# Side-chain swaps in a minibinder for a Sphingobacterium TPM domain-containing protein

The target was a TPM domain-containing protein from Sphingobacterium.

Target sequence: MDIFSTEEQDRIVHAISVAEAKTSGEIRLVIDKKLKASSAMEAAVAYFEKLEMHKTGLNNGVLIYMAMDDHEFAMIGDRGLDTKLEANFWDETRELMISFFRRDDIVQGLIEGIHHIGDQLQRYFPRGVDDVNELPNDIYFGNLHERPVKKGHE

Starting minibinder: MSKLKKNFWAAVKLEAGEPTEKDRELAEKAYKLFERYRKDEGLSTREAAKKAVEELKKREEEEKDEKKKEAVKRMREFAQHFHRSVPVNWDKDD

Nothing was measured in a laboratory: all structures and binding effects are computed predictions.

## Candidate 1: D40E and R84H

Binder D40 had no lasting target contact, while R84, in helix 4, formed a salt bridge with target D82 and met target G77, W90 and R94. As a variant of the starting design, this candidate was a stronger predicted binder and became the running best.

E40 stayed clear of the target. H84 hydrogen-bonded to target D82 and W90, suggesting that a compact polar ring suited this spot, though neither swap was tested alone.

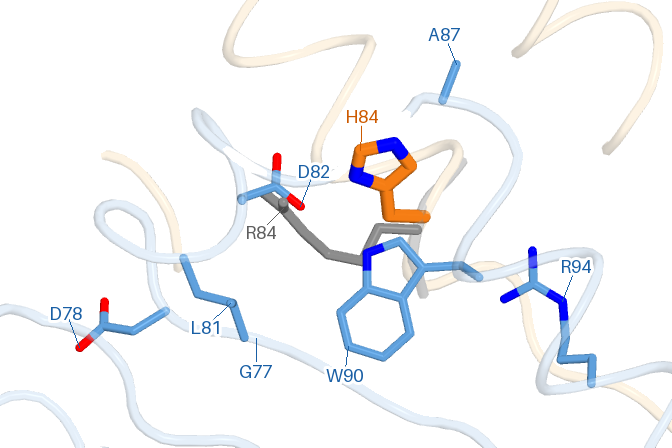
R84H near target D82, W90 and R94, with the old side chain gray, the new one orange and target residues blue. Here and below, any dashes link polar atoms that lie close in one sampled model; a bond that most other predictions lack is treated as absent in the text.

## Candidate 2: N7Y and P87V

Binder N7 hydrogen-bonded to target S39 and rested on M41; binder P87 lay against target M41 and E72. The swaps made the binder's predicted binding worse.

V87 kept proline's partners, but Y7 only grazed M41 and lost the bond to S39. Tyrosine may have fitted poorly there.

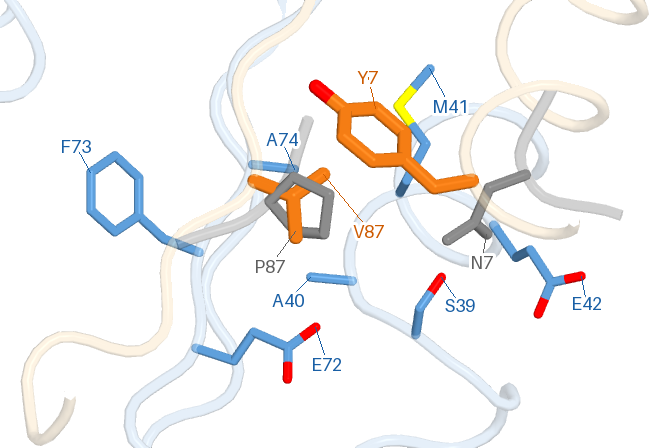
P87V and N7Y near target S39, M41 and E72.

## Candidate 3: N7W and L14Y

Along with N7, this candidate replaced binder L14, which nestled against target F48 and I76. Following these swaps, the binder was expected to bind far less tightly.

No reliable bound arrangement emerged. Two larger rings on helix 1 may have kept it from settling against the target.

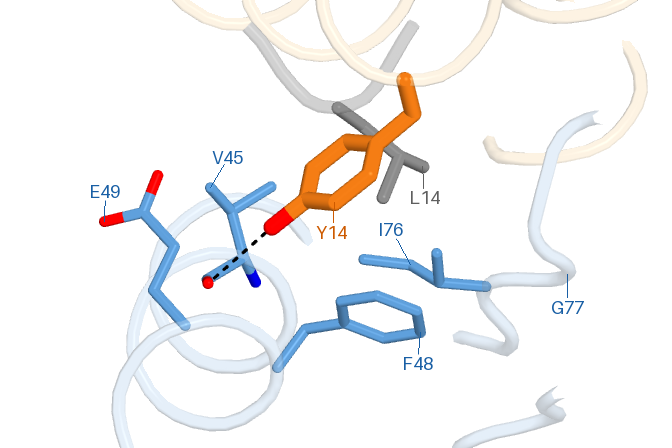
L14Y near target F48 and I76.

## Candidate 4: E15R and H81D

Binder E15 brushed target R79, while binder H81 bonded to the target's G77 backbone and leaned on R79 and D82. With both swaps in place, modelled binding was weaker than for the running best.

R15 gained a salt bridge to target D82 but sat near positive R79. D81 lost histidine's contacts and approached negative D82. Repulsion plausibly outweighed the gain.

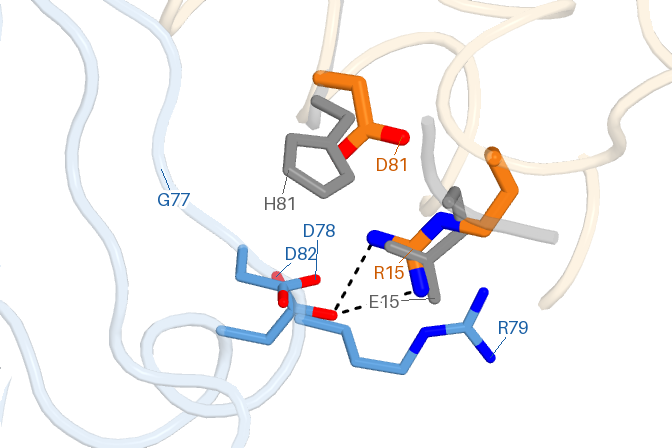
H81D and E15R near target G77, R79 and D82.

## Candidate 5: K13N and H84I

Binder K13 formed a salt bridge with target E49, and H84 hydrogen-bonded to target D82 and W90. This variant of the running best was predicted to be a much weaker binder.

Its placement was uncertain. Asparagine lacks lysine's charge and isoleucine's side chain cannot hydrogen-bond, so either loss could have mattered.

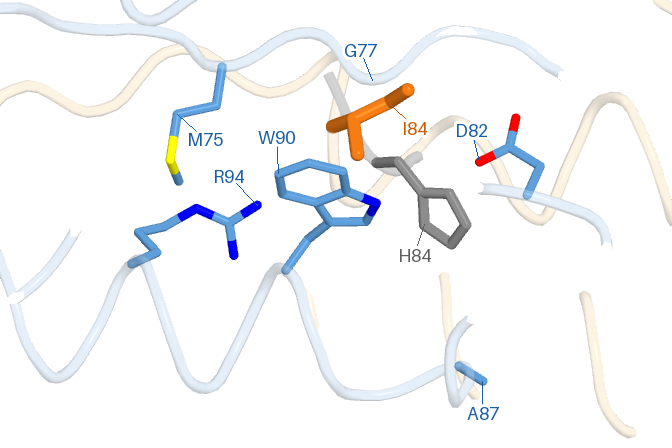
H84I near target D82, W90 and R94.

## Candidate 6: S85F and W90L

Binder S85 touched target M41. Binder W90 sat among target M66, H71, E72, F73, I98, F101, R102 and I106. The swaps worsened computed binding.

F85 reached more of the target, but L90 retained only I98, F101 and a backbone bond to H71. Nearby binder residues also lost their hold on target R102. Leucine probably underfilled this largely hydrophobic pocket.

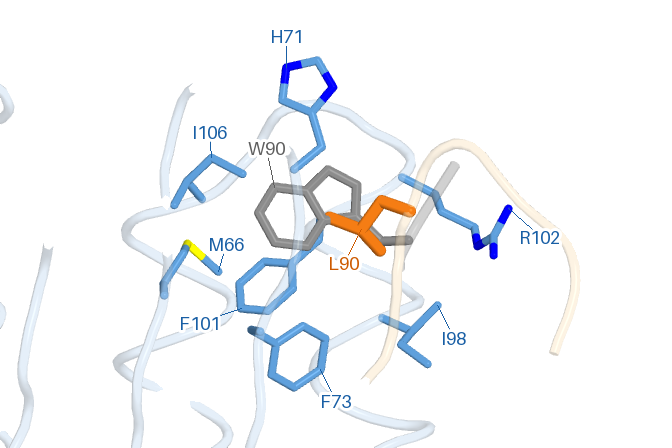
W90L among target F73, I98, F101 and I106.

## Candidate 7: N7R and Q80E

Binder N7 met target S39 and M41, while binder Q80 skimmed target D82. After these swaps, the binder was predicted to hold less tightly.

R7 touched S39 without hydrogen-bonding and left M41. E80 made no persistent contact, perhaps because acidic D82 disfavored it.

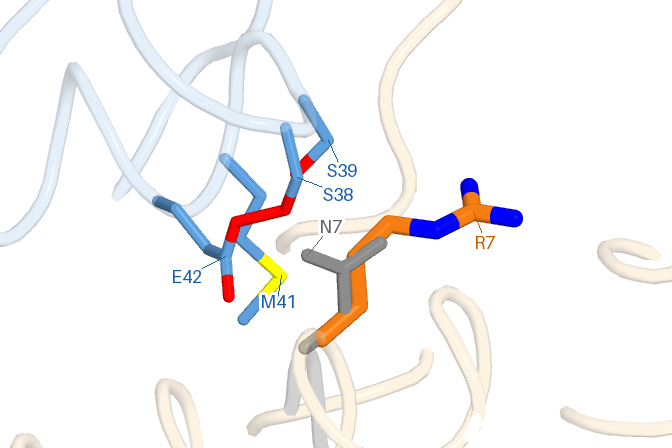
N7R near target S39 and M41.

## Candidate 8: N7L and E15Q

These swaps removed binder N7's bond to target S39 and the charge on binder E15, beside target R79. With them in place, predicted binding was about the same, and the running best stood.

L7 still covered M41, and Q15 touched R79 and bonded to target D82, while binder H84 lost its bond to D82. Gains and losses may have cancelled.

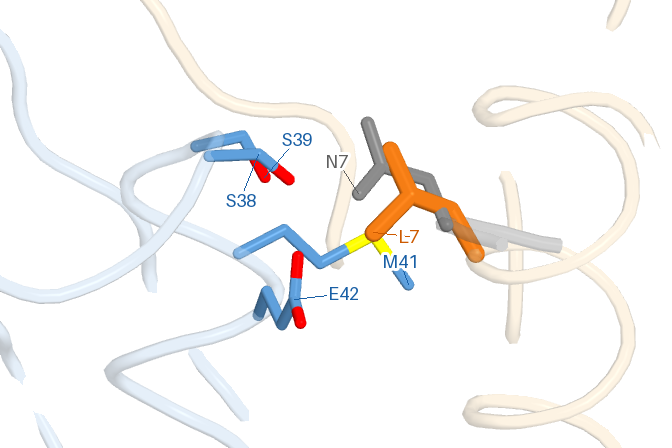
N7L beside target S39 and M41.

## Candidate 9: L14Y and V88A

Binder L14 contacted target F48 and I76. Binder V88 paired its backbone with target F73 and also touched R94 and I98. The resulting variant was a far weaker binder in the model.

Y14 reached further, to target H54, G77 and D78, but binder K13 lost its salt bridge and A88 fell short of I98. Both tyrosine-14 candidates fared badly, hinting that the ring was unwelcome despite its extra contacts.

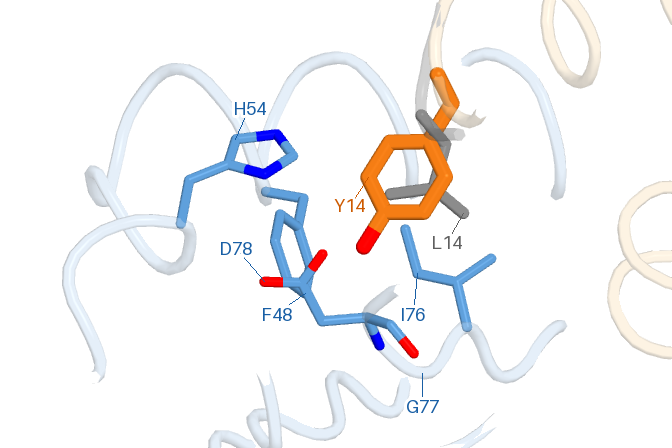
L14Y among target F48, H54, I76 and D78.

## Candidate 10: L14A and N89I

Binder L14 covered target F48 and I76, and binder N89 hydrogen-bonded to the target's D70 backbone. Together, the swaps made predicted binding much worse.

The complex could not be modelled dependably. Alanine would leave the hydrophobic patch underfilled, and isoleucine could not replace asparagine's side-chain bond; either might explain it.

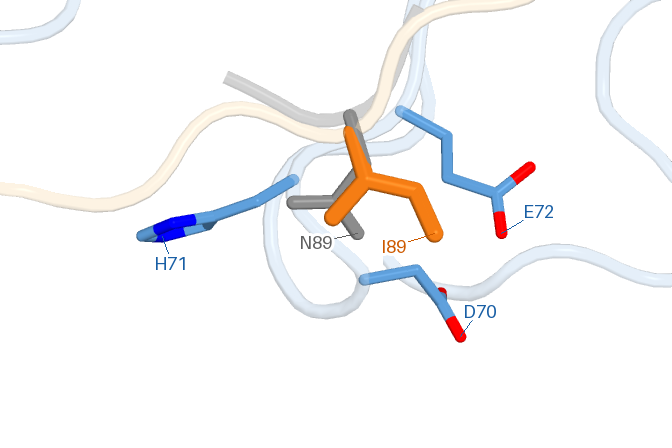
N89I near target D70, H71 and E72.

## Candidate 11: K57R and H84K

Binder K57 lightly touched target A87, and H84 bonded to target D82 and W90. Following the swaps, the binder was expected to bind less tightly.

R57 remained marginal. K84 made a salt bridge to D82 and bonded to the target's G77 and D78 backbone, while binder H81 lost its contacts with G77 and D82. Like the original arginine, lysine may have competed with H81 for that site.

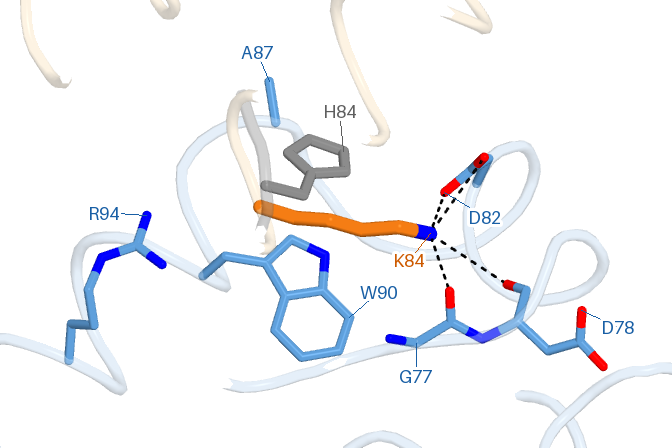
H84K near target G77, D78, D82 and W90.

## Candidate 12: F82W and D91E

Binder F82 rested on target M41, and binder D91 hydrogen-bonded to target H71. With these larger residues in place, computed binding was far weaker than for the running best.

Both still touched their partners, but E91 lost the hydrogen bond, and binder W90 lost its side-chain bond to H71. The longer acid may have disturbed the loop, though these changes hardly explain so large a drop.

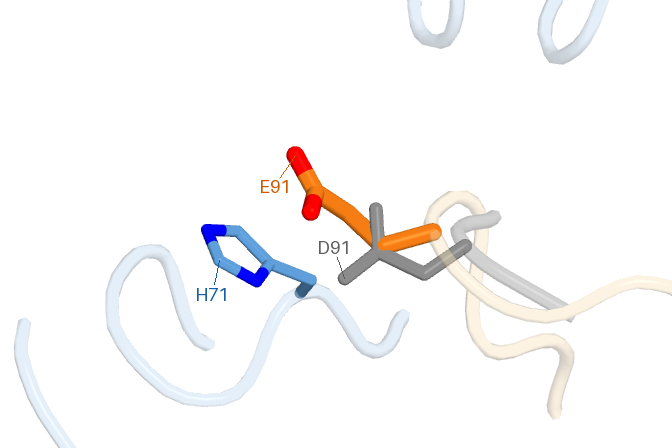
D91E beside target H71.

## Candidate 13: K13E and D91S

Binder K13 paired with target E49, and binder D91 with target H71. As a variant of the running best, this was a much weaker predicted binder.

No trustworthy complex resulted. E13 would face another negative charge, and serine might not reproduce aspartate's bond to H71.

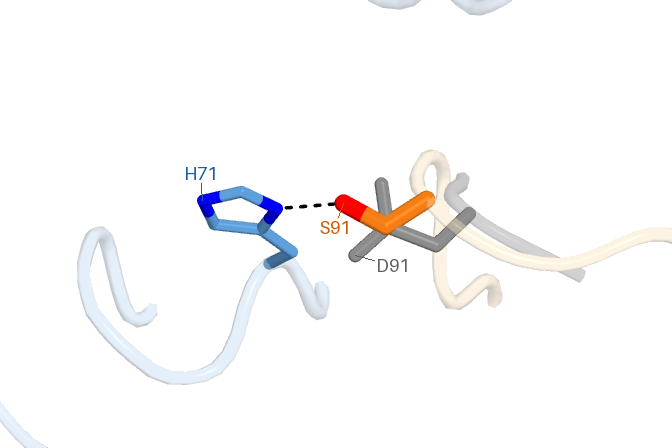
D91S near target H71.

## Candidate 14: A10S and S85A

Binder A10 sat against target V45, and binder S85 against target M41. These small swaps made modelled binding far worse.

The binder adopted a different placement, with A85 still on M41 and S10 out of steady contact. A hydroxyl may have suited the nonpolar V45 surface poorly, but the shift obscured the cause.

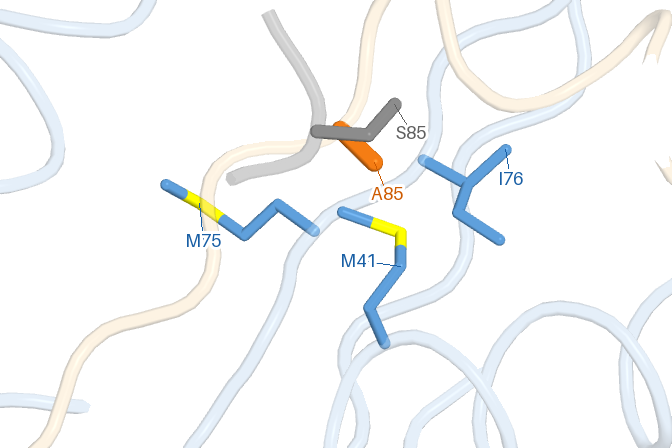
S85A near target M41, M75 and I76.

## Candidate 15: K50R and Q80W

Binder K50 had no stable target partner, and Q80 only brushed target D82. Following both swaps, the binder was predicted to bind about as tightly as the running best, which was retained.

R50 formed a salt bridge with target D91, and W80 spread over target D78, L81 and D82. Binder H81 and H84 lost contacts with D82, possibly offsetting those gains.

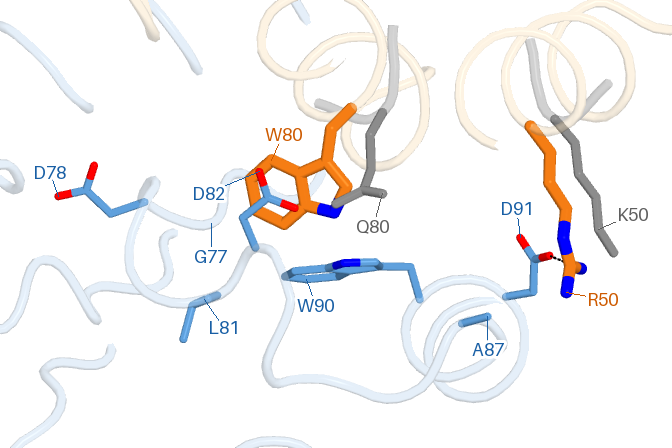
Q80W and K50R near target D78, L81, D82 and D91.

## Candidate 16: N7L and A10L

Binder N7 met target S39 and M41, and A10 touched target V45. With both leucines in place, predicted binding was stronger, and this became the running best.

L7 lay against S39 and M41, L10 covered target E42 and V45, and binder K6 gained a salt bridge to E42. Fuller nonpolar coverage by helix 1 probably helped. N7L's neutral showing in candidate 8 pointed toward A10L, without isolating it.

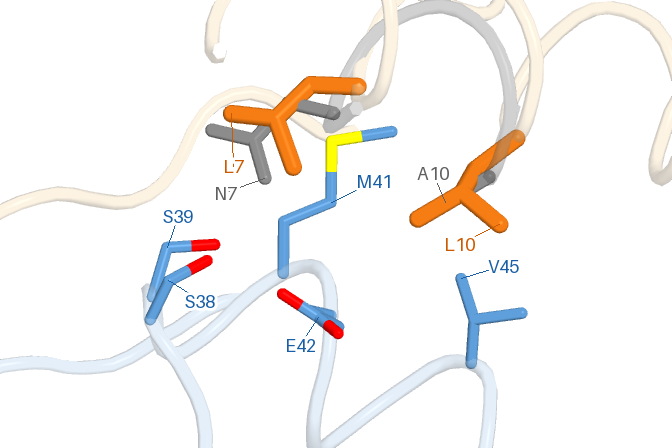
N7L and A10L along target S39, M41, E42 and V45.

## Candidate 17: L14R and F82K

Binder L14 now touched target V45, F48 and I76, while binder F82 grazed target M41. This variant of the running best was computed to be a far weaker binder.

Its position on the target was unresolved. Placing charges against hydrophobic surfaces was a likely cost.

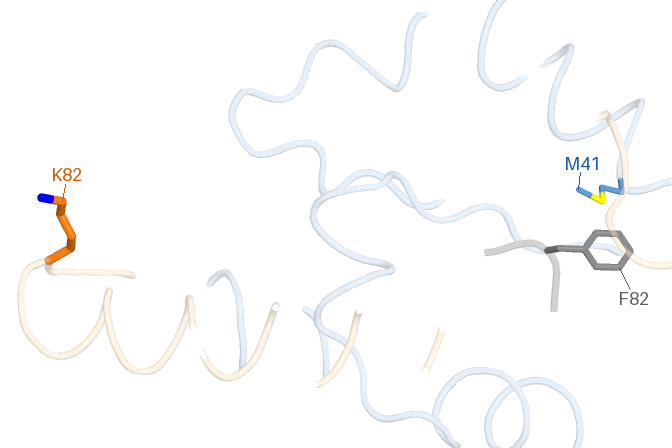
F82K near target M41, with the variant laid onto the earlier design's pose.

## Candidate 18: L7N and P87F

Binder L7 rested on target S39 and M41, and P87 on target M41 and E72. The swaps improved predicted binding and were kept.

N7 recovered its hydrogen bond to S39, and F87 lay against M41. Binder L10 also reached M41, and binder V86 gained target F73. Closer enclosure of the methionine may have helped, though the swaps were not separated.

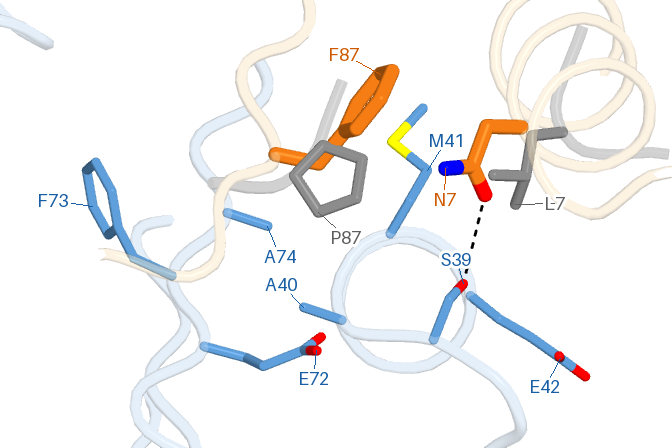
P87F and L7N around target S39, M41 and E72.

## The overall best design

Candidate 18 was the overall best, carrying A10L, D40E, R84H and P87F. Its modelled interface was confident, and its predicted binding far exceeded that of the start.

Final sequence: MSKLKKNFWLAVKLEAGEPTEKDRELAEKAYKLFERYRKEEGLSTREAAKKAVEELKKREEEEKDEKKKEAVKRMREFAQHFHHSVFVNWDKDD

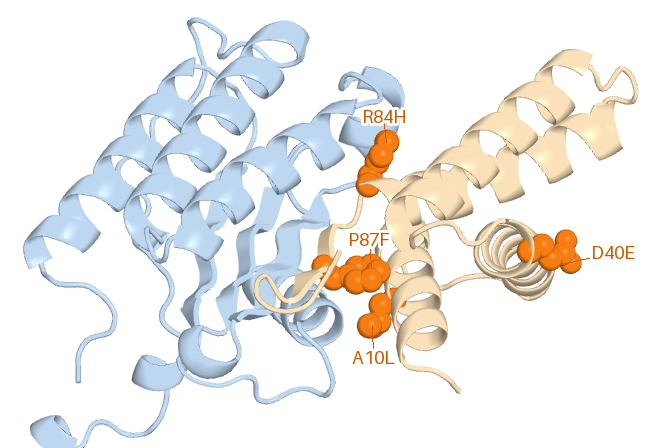
The final complex, with the target pale blue, the binder pale orange and side chains differing from the start as orange spheres.

## What this target wants from a binder

Since swaps came in pairs, these preferences are inferences. The predictions favored nonpolar cover for target M41, V45, F48 and I76, supplied by binder L10, L14 and F87. At binder position 7, asparagine or leucine was tolerated, and K13 offered a positive partner for target E49.

They also favored a binder strand whose V86 and V88 paired backbones with target M75 and F73, followed by a pocket-filling tryptophan at binder position 90. Binder N89 and D91 supplied short polar side chains for target D70 and H71, while histidines at 81 and 84 suited the region around target D82.

The predictions argued against tyrosine, alanine or arginine at binder position 14; aromatics or arginine at 7; acids at 13, 80 or 81; isoleucine or lysine at 84; shrinking V88 or W90; and replacing F82 or D91. Added contacts often brought no predicted gain when established ones were lost.